# Reshaping a Nanobody Interface, Residue by Residue

The surface the binder covers joins a helix to a neighbouring strand and the loop after it. Lysines, tyrosines and a few greasy side chains lie close together there, so charge, aromaticity and fit all matter. The target is a putative Se/S carrier protein-like domain-containing protein from Bacillota, and the binder is a nanobody. Every structure and every ranking below is a computer prediction; no assay stands behind any of them.

Target sequence: MKYNYITFKSVSFAMKAESILKKKGMDYKTIPVPRSISSDCGISIRFKKEDYKEIEFLLKGVYEKIYLDLEIK

Starting nanobody: QVQLVESGGGSVQAGGSLRLSCAASGNTSSLKTMGWFRQGPGKEREGVASIHIEYGSTYYTDSVKGRFTISQDNAKNTIYLQMNSLKPEDTAMYFCAGTSISIVGPVRPGDYSYWGRGTQVTVSS

Computed backbone of the complex, before any changes:
């Protein structure tokens, strides 16, 4: 299965991202960072690939990295 | 597998411009993100800019924002780095790099699997 993830520098940034996405009615899940990626913050947001452009725009300055089509085993 | 070849380096006066090219060949469909790195005298290799091939999303290190532009021509499997308002501190060997990992964000050498030989950029005062 391939999924899309957003990582953050801190829990504060992750919470801010969730607040923004919730206000915009975006479809997302807040989950632990997958083992295959490294992040200072252990919280990630999983999202639908079709929403990438809107989410990237909304979270500019808030996200650290975005991983697209990451396969988790 | 994938070969990357840089071109367009050279010498220029401060304030000048250069355009670097990086042509990819081989199994280019595996490349998801490409970028530019540079290594100055006595310094470690640092990320400069990256571009996500499918979406076109870009990232720039702070020292080059507003002066450098990364772009792509997918028909030619080539990325470019337009370097404007060049400064002596931009003097470095510039490397093209590619990865099969689909990422957007800070440019880190450890995320990249394919590397070119580099092209020298020298900026005189």
């Amino acid at each position: 299965m391939k999924y899309n993830y957003i990582t953050f520098k801190s829990v504060s940034f992750a919470m801010k991202a969730e607040s923004i996405l919730k206000k915009k009615g975006m479809d997302y899940k807040t989950i632990p960072v997958p083992r295959s990626i490294s992040s200072d913050c252990g919280i990630s947001i999983r999202f639908k690939k079709e929403d990438y452009k809107e989410i990237e725009f909304l979270l500019k300055g808030v996200y650290e990295k975005i991983y697209l089509d990451l396969e988790i085993k | 597998q994938v070969q990357l070849v840089e071109s367009g380096g050279g010498s220029v006066q401060a304030g000048g411009s250069l355009r670097l090219s990086c042509a990819a060949s081989g199994n280019t469909s595996s490349l998801k993100t490409m970028g530019w790195f540079r290594q100055g005298p006595g310094k470690e290799r640092e990320g400069v800019a990256s571009i996500h091939i499918e979406y076109g999303s870009t990232y720039y290190t702070d020292s080059v924002k507003g002066r450098f532009t990364i772009s792509q021509d997918n028909a030619k499997n080539t990325i470019y780095l337009q370097m404007n308002s060049l400064k002596p501190e931009d003097t470095a060997m510039y490397f093209c790099a590619g990865t099969s990992i689909s990422i957007v964000g800070p440019v880190r050498p450890g995320d990249y699997s394919y590397w070119g030989r580099g092209t020298q950029v020298t900026v005189s005062s």

Residues are numbered sequentially along each chain, not by an antibody scheme. In the starting model, the binder's CDR2 meets the target's helix: Tyr55 lies against target Lys49, Tyr52 and Leu68, Glu54 forms a salt bridge with Lys49, and Ser57 hydrogen-bonds to Tyr52. The binder's CDR3 runs along the strand. Ser102 and Val104 make backbone-to-backbone hydrogen bonds with target Leu68 and Ile66, Ile103 rests on Tyr67, Pro106 covers Lys65, and Asp111 forms a salt bridge with Lys65. This design is the first incumbent. Each mutant is built from the incumbent and replaces it only if it is predicted to bind better.

## Ile103→Leu and Arg108→Lys

Ile103→Leu with Arg108→Lys: predicted binding holds steady versus the incumbent, which stays. In CDR3, Ile103 rests on target Tyr67, while Leu103 only grazes Tyr67 and Ile66. Arg108 brushes target Lys65, and Lys108 sets another positive charge near it. Both substitutions are conservative, one greasy for greasy and one positive for positive, which probably explains the small effect.

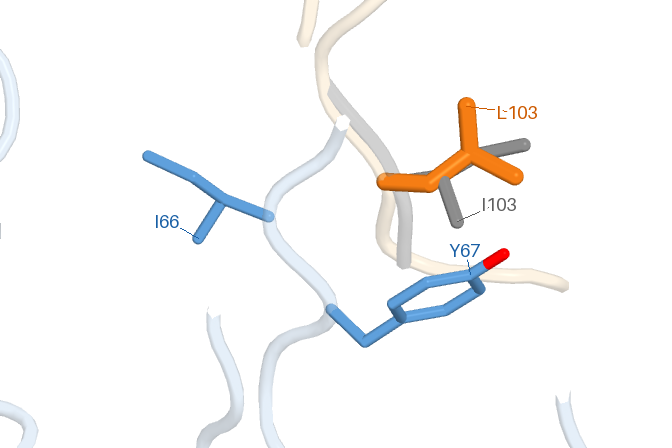
Ile103→Leu in the binder beside target Ile66 and Tyr67, with the old side chain gray, the new one orange and the target's residues blue. Each close-up shows one of several predicted models, with close polar atoms joined by dashes; only those that persist from model to model count as bonds in the text.

## Arg108→Glu

The Arg108→Glu mutant is predicted to be the stronger binder, and it becomes the incumbent. Arg108 offers target Lys65 only a light touch between two positive charges. Glu108 forms a salt bridge with Lys65, although it also sits near the target's negative Glu64. As this is a single substitution, the gain belongs to it, and the likely reason is attraction replacing repulsion at Lys65.

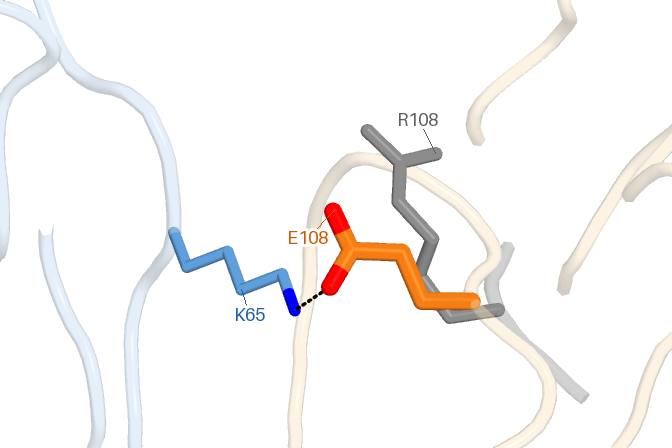
Arg108→Glu in the binder, shown with target Lys65.

## Ser102→Ile and Ile103→Phe

The predicted grip of the Ser102→Ile, Ile103→Phe mutant loosens severely, so the incumbent stays. Before the change, Ser102 bonds backbone to backbone with target Leu68 and lies against it, while Ile103 rests on Tyr67. The mutant's modelled placement is too uncertain to read contacts from. Both new side chains are bulkier, but the model cannot show whether that is the cause, or which substitution does the harm.

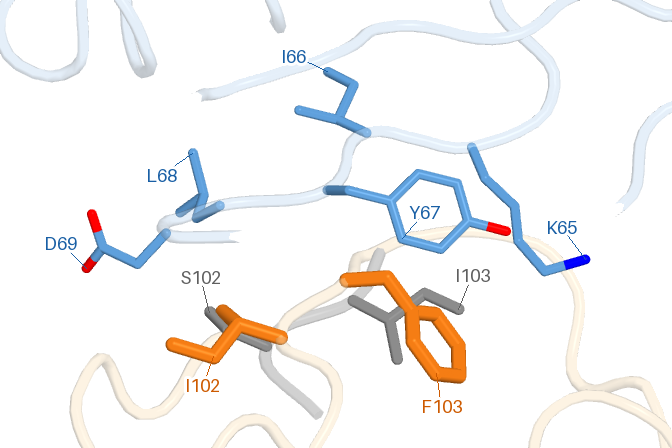
Ser102→Ile and Ile103→Phe in the binder, near target Lys65, Ile66, Tyr67, Leu68 and Asp69.

## His52→Ile and Pro106→Tyr

Following His52→Ile and Pro106→Tyr, the complex with the target is predicted to be more stable, and both substitutions are carried forward. Ile52 in CDR2 only skims target Tyr52 and Leu68, where His52 had rested on Leu68. Tyr106 in CDR3 still covers target Lys65 and adds a backbone-to-backbone hydrogen bond with Glu64. Nearby, binder Tyr55 gains a hydrogen bond to Lys49. Tyrosine's larger surface may suit Lys65, but the two substitutions share the credit.

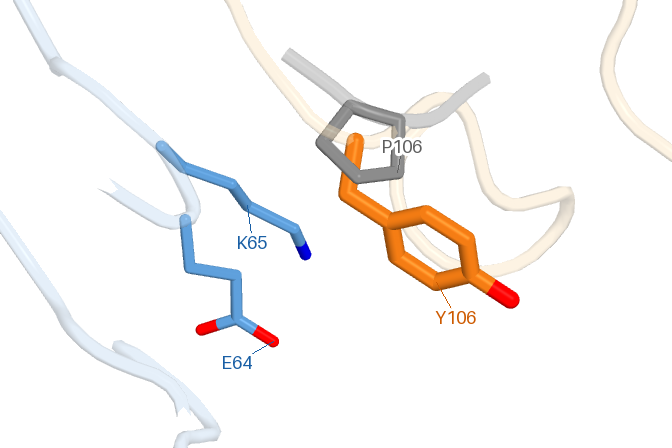
Pro106→Tyr in the binder, alongside target Glu64 and Lys65.

## Tyr59→Gln and Gly110→Ser

Tyr59→Gln with Gly110→Ser: binding is predicted to deteriorate versus the incumbent, which stays. Tyr59, at the end of CDR2, lightly touches target Tyr63, and Gln59 loses even that. Position 110 in CDR3 has no steady target contact before or after. Such faint contacts explain little, and the pair leaves the blame open.

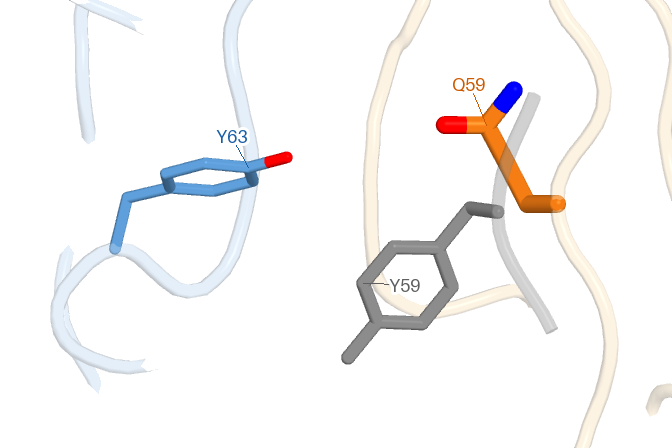
Tyr59→Gln in the binder, near target Tyr63.

## Gly56→Asp and Tyr106→Ile

The Gly56→Asp, Tyr106→Ile mutant is predicted to be much the weaker binder, and the incumbent stays. Position 56 in CDR2 touches nothing on the target either way. Tyr106 had bonded with target Glu64 through its backbone and covered Lys65; Ile106 does neither. Binder Glu108 also loses its salt bridge with Lys65. Isoleucine's smaller, non-aromatic side chain may hold this edge less well, though Gly56→Asp could contribute.

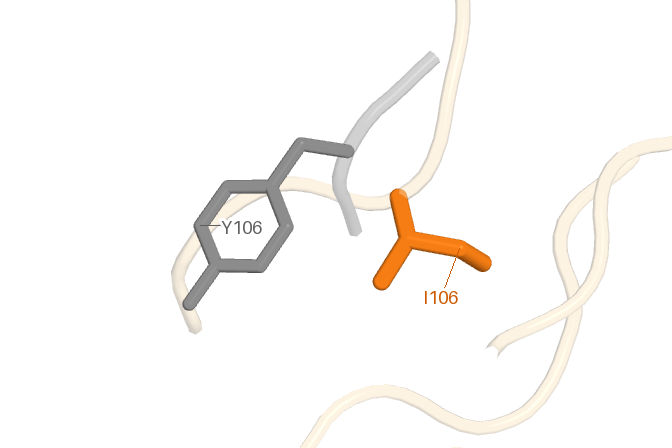
Tyr106→Ile in the binder, with the old binder laid onto the new pose and no target residue close enough to be drawn.

## Tyr59→Gln

The predicted grip of the Tyr59→Gln mutant loosens greatly, and the incumbent stays. Here the substitution stands alone, so the loss is its own. Yet Gln59 grazes target Tyr63 just as Tyr59 did, and the visible change is elsewhere: binder Tyr106 no longer covers Lys65. The direct contacts do not explain so large a drop.

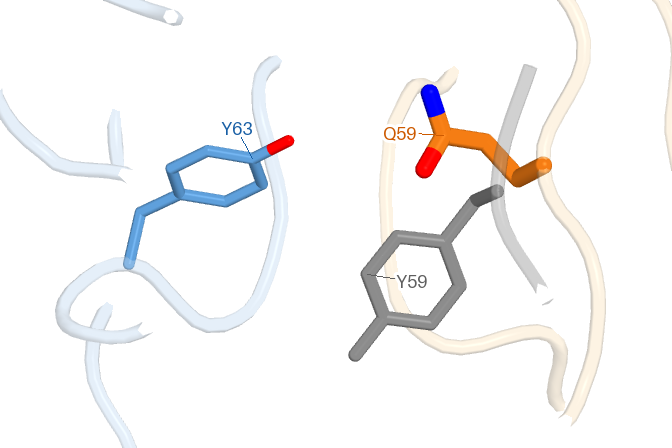
Tyr59→Gln as a single substitution in the binder, near target Tyr63.

## Val104→Ile and Glu108→Arg

Following Val104→Ile and Glu108→Arg, the complex with the target is predicted to be far less stable, and the incumbent stays. Ile104 keeps both the backbone-to-backbone hydrogen bond with target Ile66 and the contact against it. Arg108, however, gives up Glu108's salt bridge with Lys65 and places like charges together. That repulsion is the likelier cause, although the pair does not prove it.

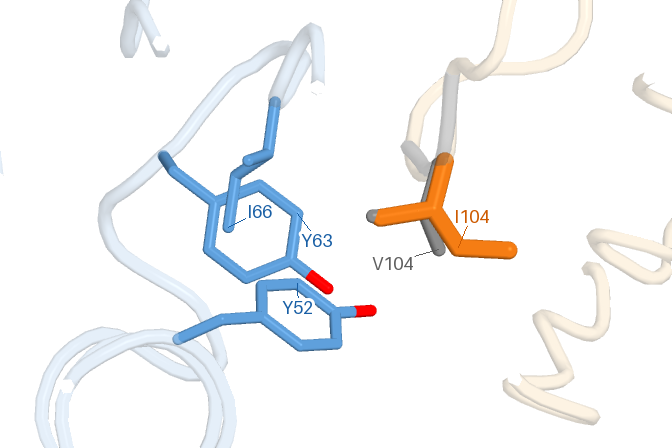
Val104→Ile in the binder, near target Tyr52, Tyr63 and Ile66.

## Tyr55→Phe

Tyr55→Phe: predicted binding holds steady versus the incumbent, which stays. Tyr55 in CDR2 hydrogen-bonds to target Lys49 and lies against Lys49 and Leu68. Phe55 lacks the hydroxyl and loses that bond, but its ring also reaches Tyr52 and Lys53, and binder Glu54 regains a salt bridge with Lys49. The gains plausibly offset the loss.

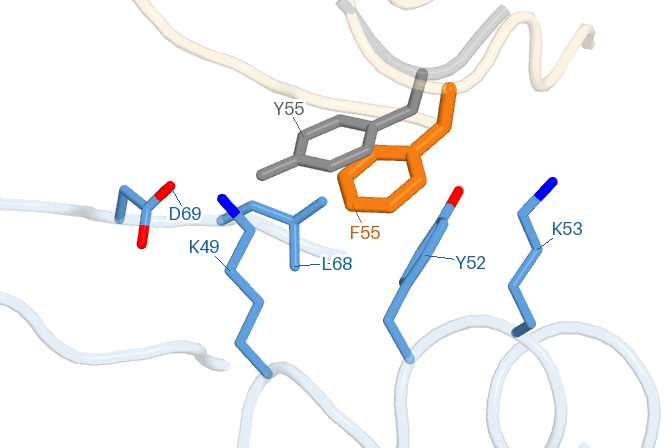
Tyr55→Phe in the binder, near target Lys49, Tyr52, Lys53, Leu68 and Asp69.

## Ser102→Gly and Val104→Ile

The Ser102→Gly, Val104→Ile mutant is predicted to be neither stronger nor weaker, so the incumbent stays. Gly102 keeps the backbone-to-backbone hydrogen bond with target Leu68 but loses the side-chain contact. Ile104 keeps its own backbone bond to Ile66 and also reaches Tyr63. Isoleucine's extra bulk may make up for the lost serine, though the two effects cannot be separated.

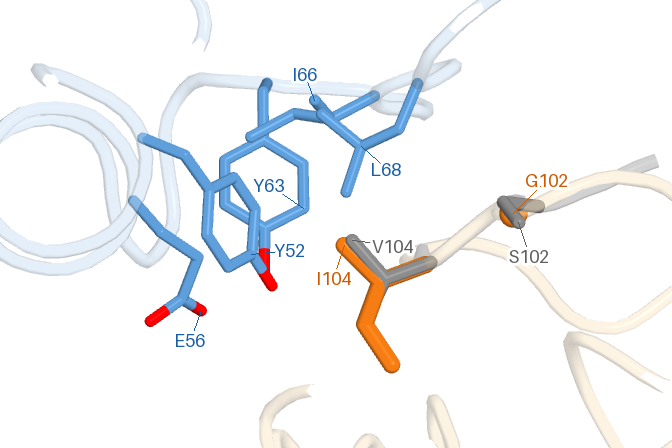
Val104→Ile and Ser102→Gly in the binder, near target Tyr52, Glu56, Tyr63, Ile66 and Leu68.

## Ser57→Glu

The predicted grip of the Ser57→Glu mutant loosens, and the incumbent stays. Ser57 in CDR2 hydrogen-bonds to target Tyr52. Glu57 rests against that tyrosine without the bond. Losing this polar link is a plausible reason for the decline, which this substitution causes alone.

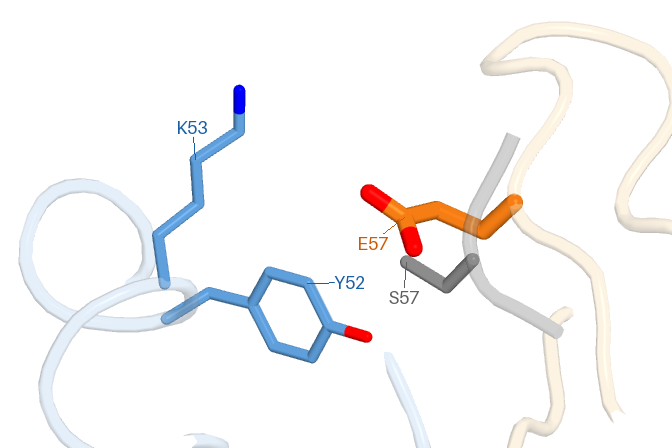
Ser57→Glu in the binder, near target Tyr52 and Lys53.

## Ile103→Phe and Asp111→Tyr

Following Ile103→Phe and Asp111→Tyr, the complex with the target is predicted to be far less stable, and the incumbent stays. Phe103 still lies against target Lys65 and Tyr67. Tyr111 gains hydrogen bonds to Tyr67 and to the backbone of Ser38, but it cannot replace Asp111's salt bridge with Lys65. That lost charge pairing may weigh most, though Phe103 is not cleared.

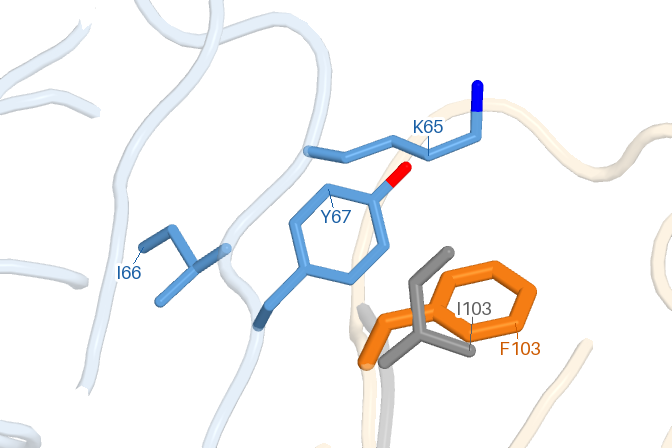
Ile103→Phe in the binder, near target Lys65, Ile66 and Tyr67.

## Ile52→His and Gly110→Ser

Ile52→His with Gly110→Ser: binding is predicted to improve over the incumbent, and both substitutions are carried forward. Position 52 returns to its original histidine, which just grazes target Leu68. Ser110 touches nothing steadily. Binder Tyr106 now also lies against Glu64, while Tyr55 loses its hydrogen bond to Lys49. These contacts do not clearly account for the gain or show which substitution brings it.

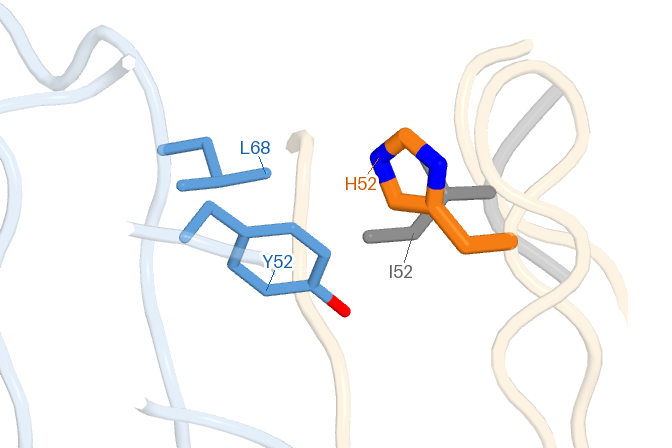
Ile52→His in the binder, near target Tyr52 and Leu68.

## Ser102→Lys and Asp111→Glu

The Ser102→Lys, Asp111→Glu mutant is predicted to be much the weaker binder, and the incumbent stays. On paper it gains contacts: Lys102 forms a salt bridge with target Asp69, and Glu111 keeps the one with Lys65 while reaching Tyr67. Lys102 also approaches the like-charged Lys49, but the contacts as a whole do not explain the large loss.

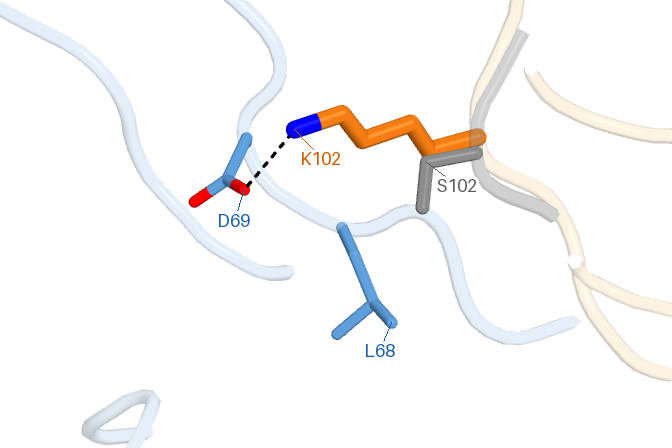
Ser102→Lys in the binder, near target Leu68 and Asp69.

## Ser102→Met

The predicted grip of the Ser102→Met mutant loosens greatly, and the incumbent stays. Met102 keeps the backbone-to-backbone hydrogen bond and the contact with target Leu68, and adds one with Asp69. With a single substitution and nothing lost, the likeliest reason is that the longer side chain fits poorly here.

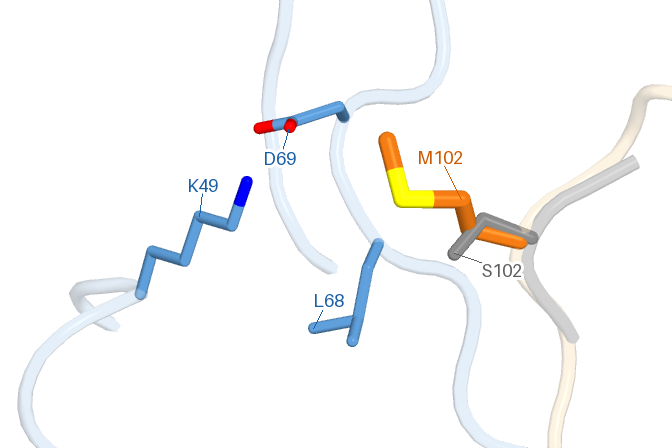
Ser102→Met in the binder, near target Lys49, Leu68 and Asp69.

## Tyr55→His and Ser102→Trp

Following Tyr55→His and Ser102→Trp, the complex with the target is predicted to be far less stable, and the incumbent stays. Tyr55 had rested on target Tyr52, Lys53 and Leu68; His55 touches none of them steadily. Trp102 reaches Lys49 and Leu68, yet binder Ser57 loses its bond to Tyr52. The bulky tryptophan may disturb the fit, but the blame is shared.

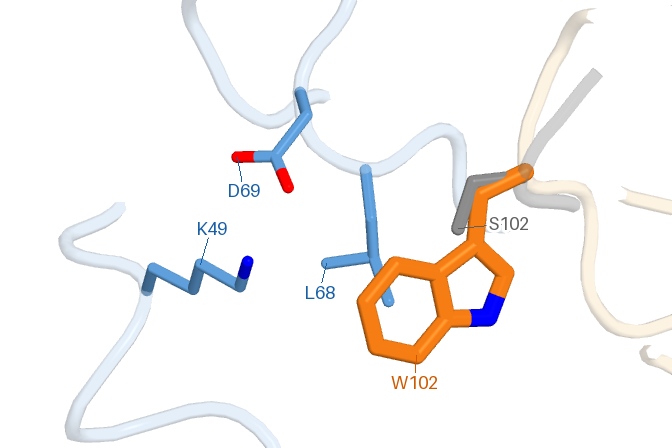
Ser102→Trp in the binder, near target Lys49, Leu68 and Asp69.

## Tyr55→Met and Asp111→Trp

Tyr55→Met with Asp111→Trp: binding is predicted to deteriorate sharply versus the incumbent, which stays. Met55 keeps target Tyr52 and Leu68 but loses Lys53. Trp111 lies against Tyr67 and, being uncharged, cannot keep the salt bridge with Lys65. That loss is a reasonable suspect, though not an isolated one.

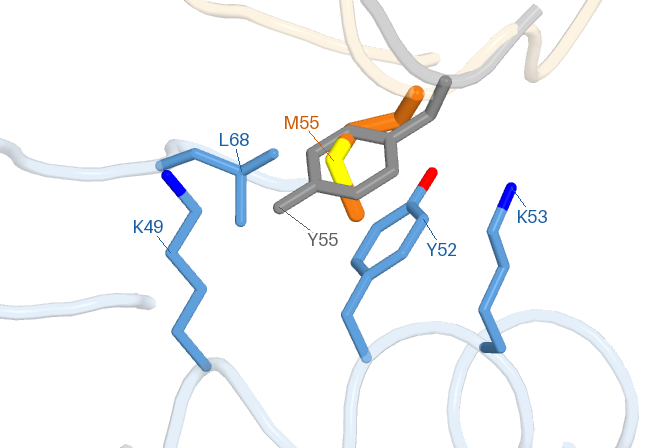
Tyr55→Met in the binder, near target Lys49, Tyr52, Lys53 and Leu68.

## Ser57→Val and Thr58→Ile

The Ser57→Val, Thr58→Ile mutant is predicted to be much the weaker binder, and the incumbent stays. Val57 lies against target Tyr52 but, with a hydrocarbon side chain, cannot replace serine's hydrogen bond. Ile58 loses the hydrogen bond that Thr58's backbone makes to Lys60. Both losses may count.

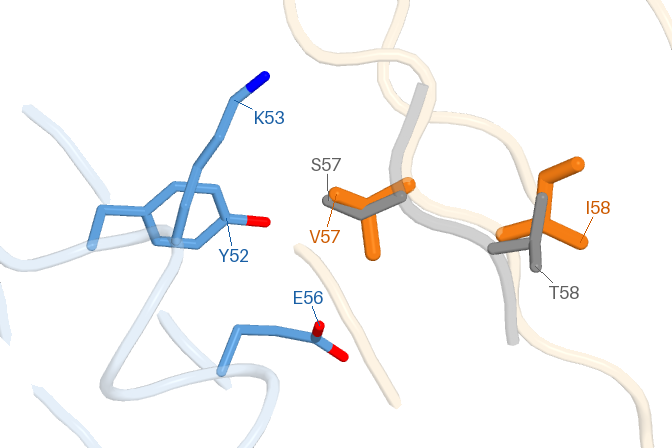
Ser57→Val and Thr58→Ile in the binder, near target Tyr52, Lys53 and Glu56.

## The final design

The overall best is the mutant that brought in His52 and Ser110. It differs from the start by Pro106→Tyr, Arg108→Glu and Gly110→Ser, and is predicted to bind far better.

Final nanobody: QVQLVESGGGSVQAGGSLRLSCAASGNTSSLKTMGWFRQGPGKEREGVASIHIEYGSTYYTDSVKGRFTISQDNAKNTIYLQMNSLKPEDTAMYFCAGTSISIVGYVEPSDYSYWGRGTQVTVSS

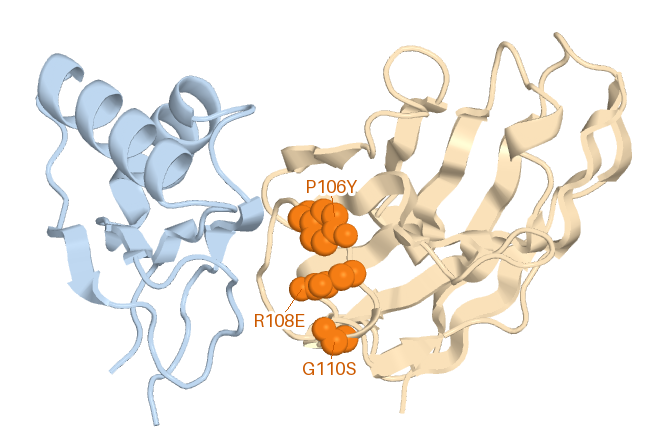
The whole final complex, with the target pale blue, the binder pale orange and the side chains that differ from the start as orange spheres.

## What this target wants from a binder

The predictions favor negative charge facing target Lys65. Glu108 is the clearest case, beating arginine on its own. Asp111 also seems worth keeping, since every replacement fell, though always with a partner. Tyr106 suits the strand edge near Glu64 and Lys65, again on paired evidence.

Position 102, beside Leu68, favors a small residue: serine holds, glycine ties in a pair, and every larger side chain loses, methionine even alone. Position 103 favors isoleucine, with leucine a possible match and phenylalanine doubtful. Position 104 seems to accept valine or isoleucine.

Against the helix, position 55 favors a broad aromatic ring, tyrosine or phenylalanine. Ser57 is best kept for its hydrogen bond to Tyr52, and Tyr59 is best kept although its contacts do not say why. Positions 52 and 110 remain unsettled. Above all, avoid positive charge at position 108, bulk at 102, and trusting a longer list of contacts to mean stronger predicted binding.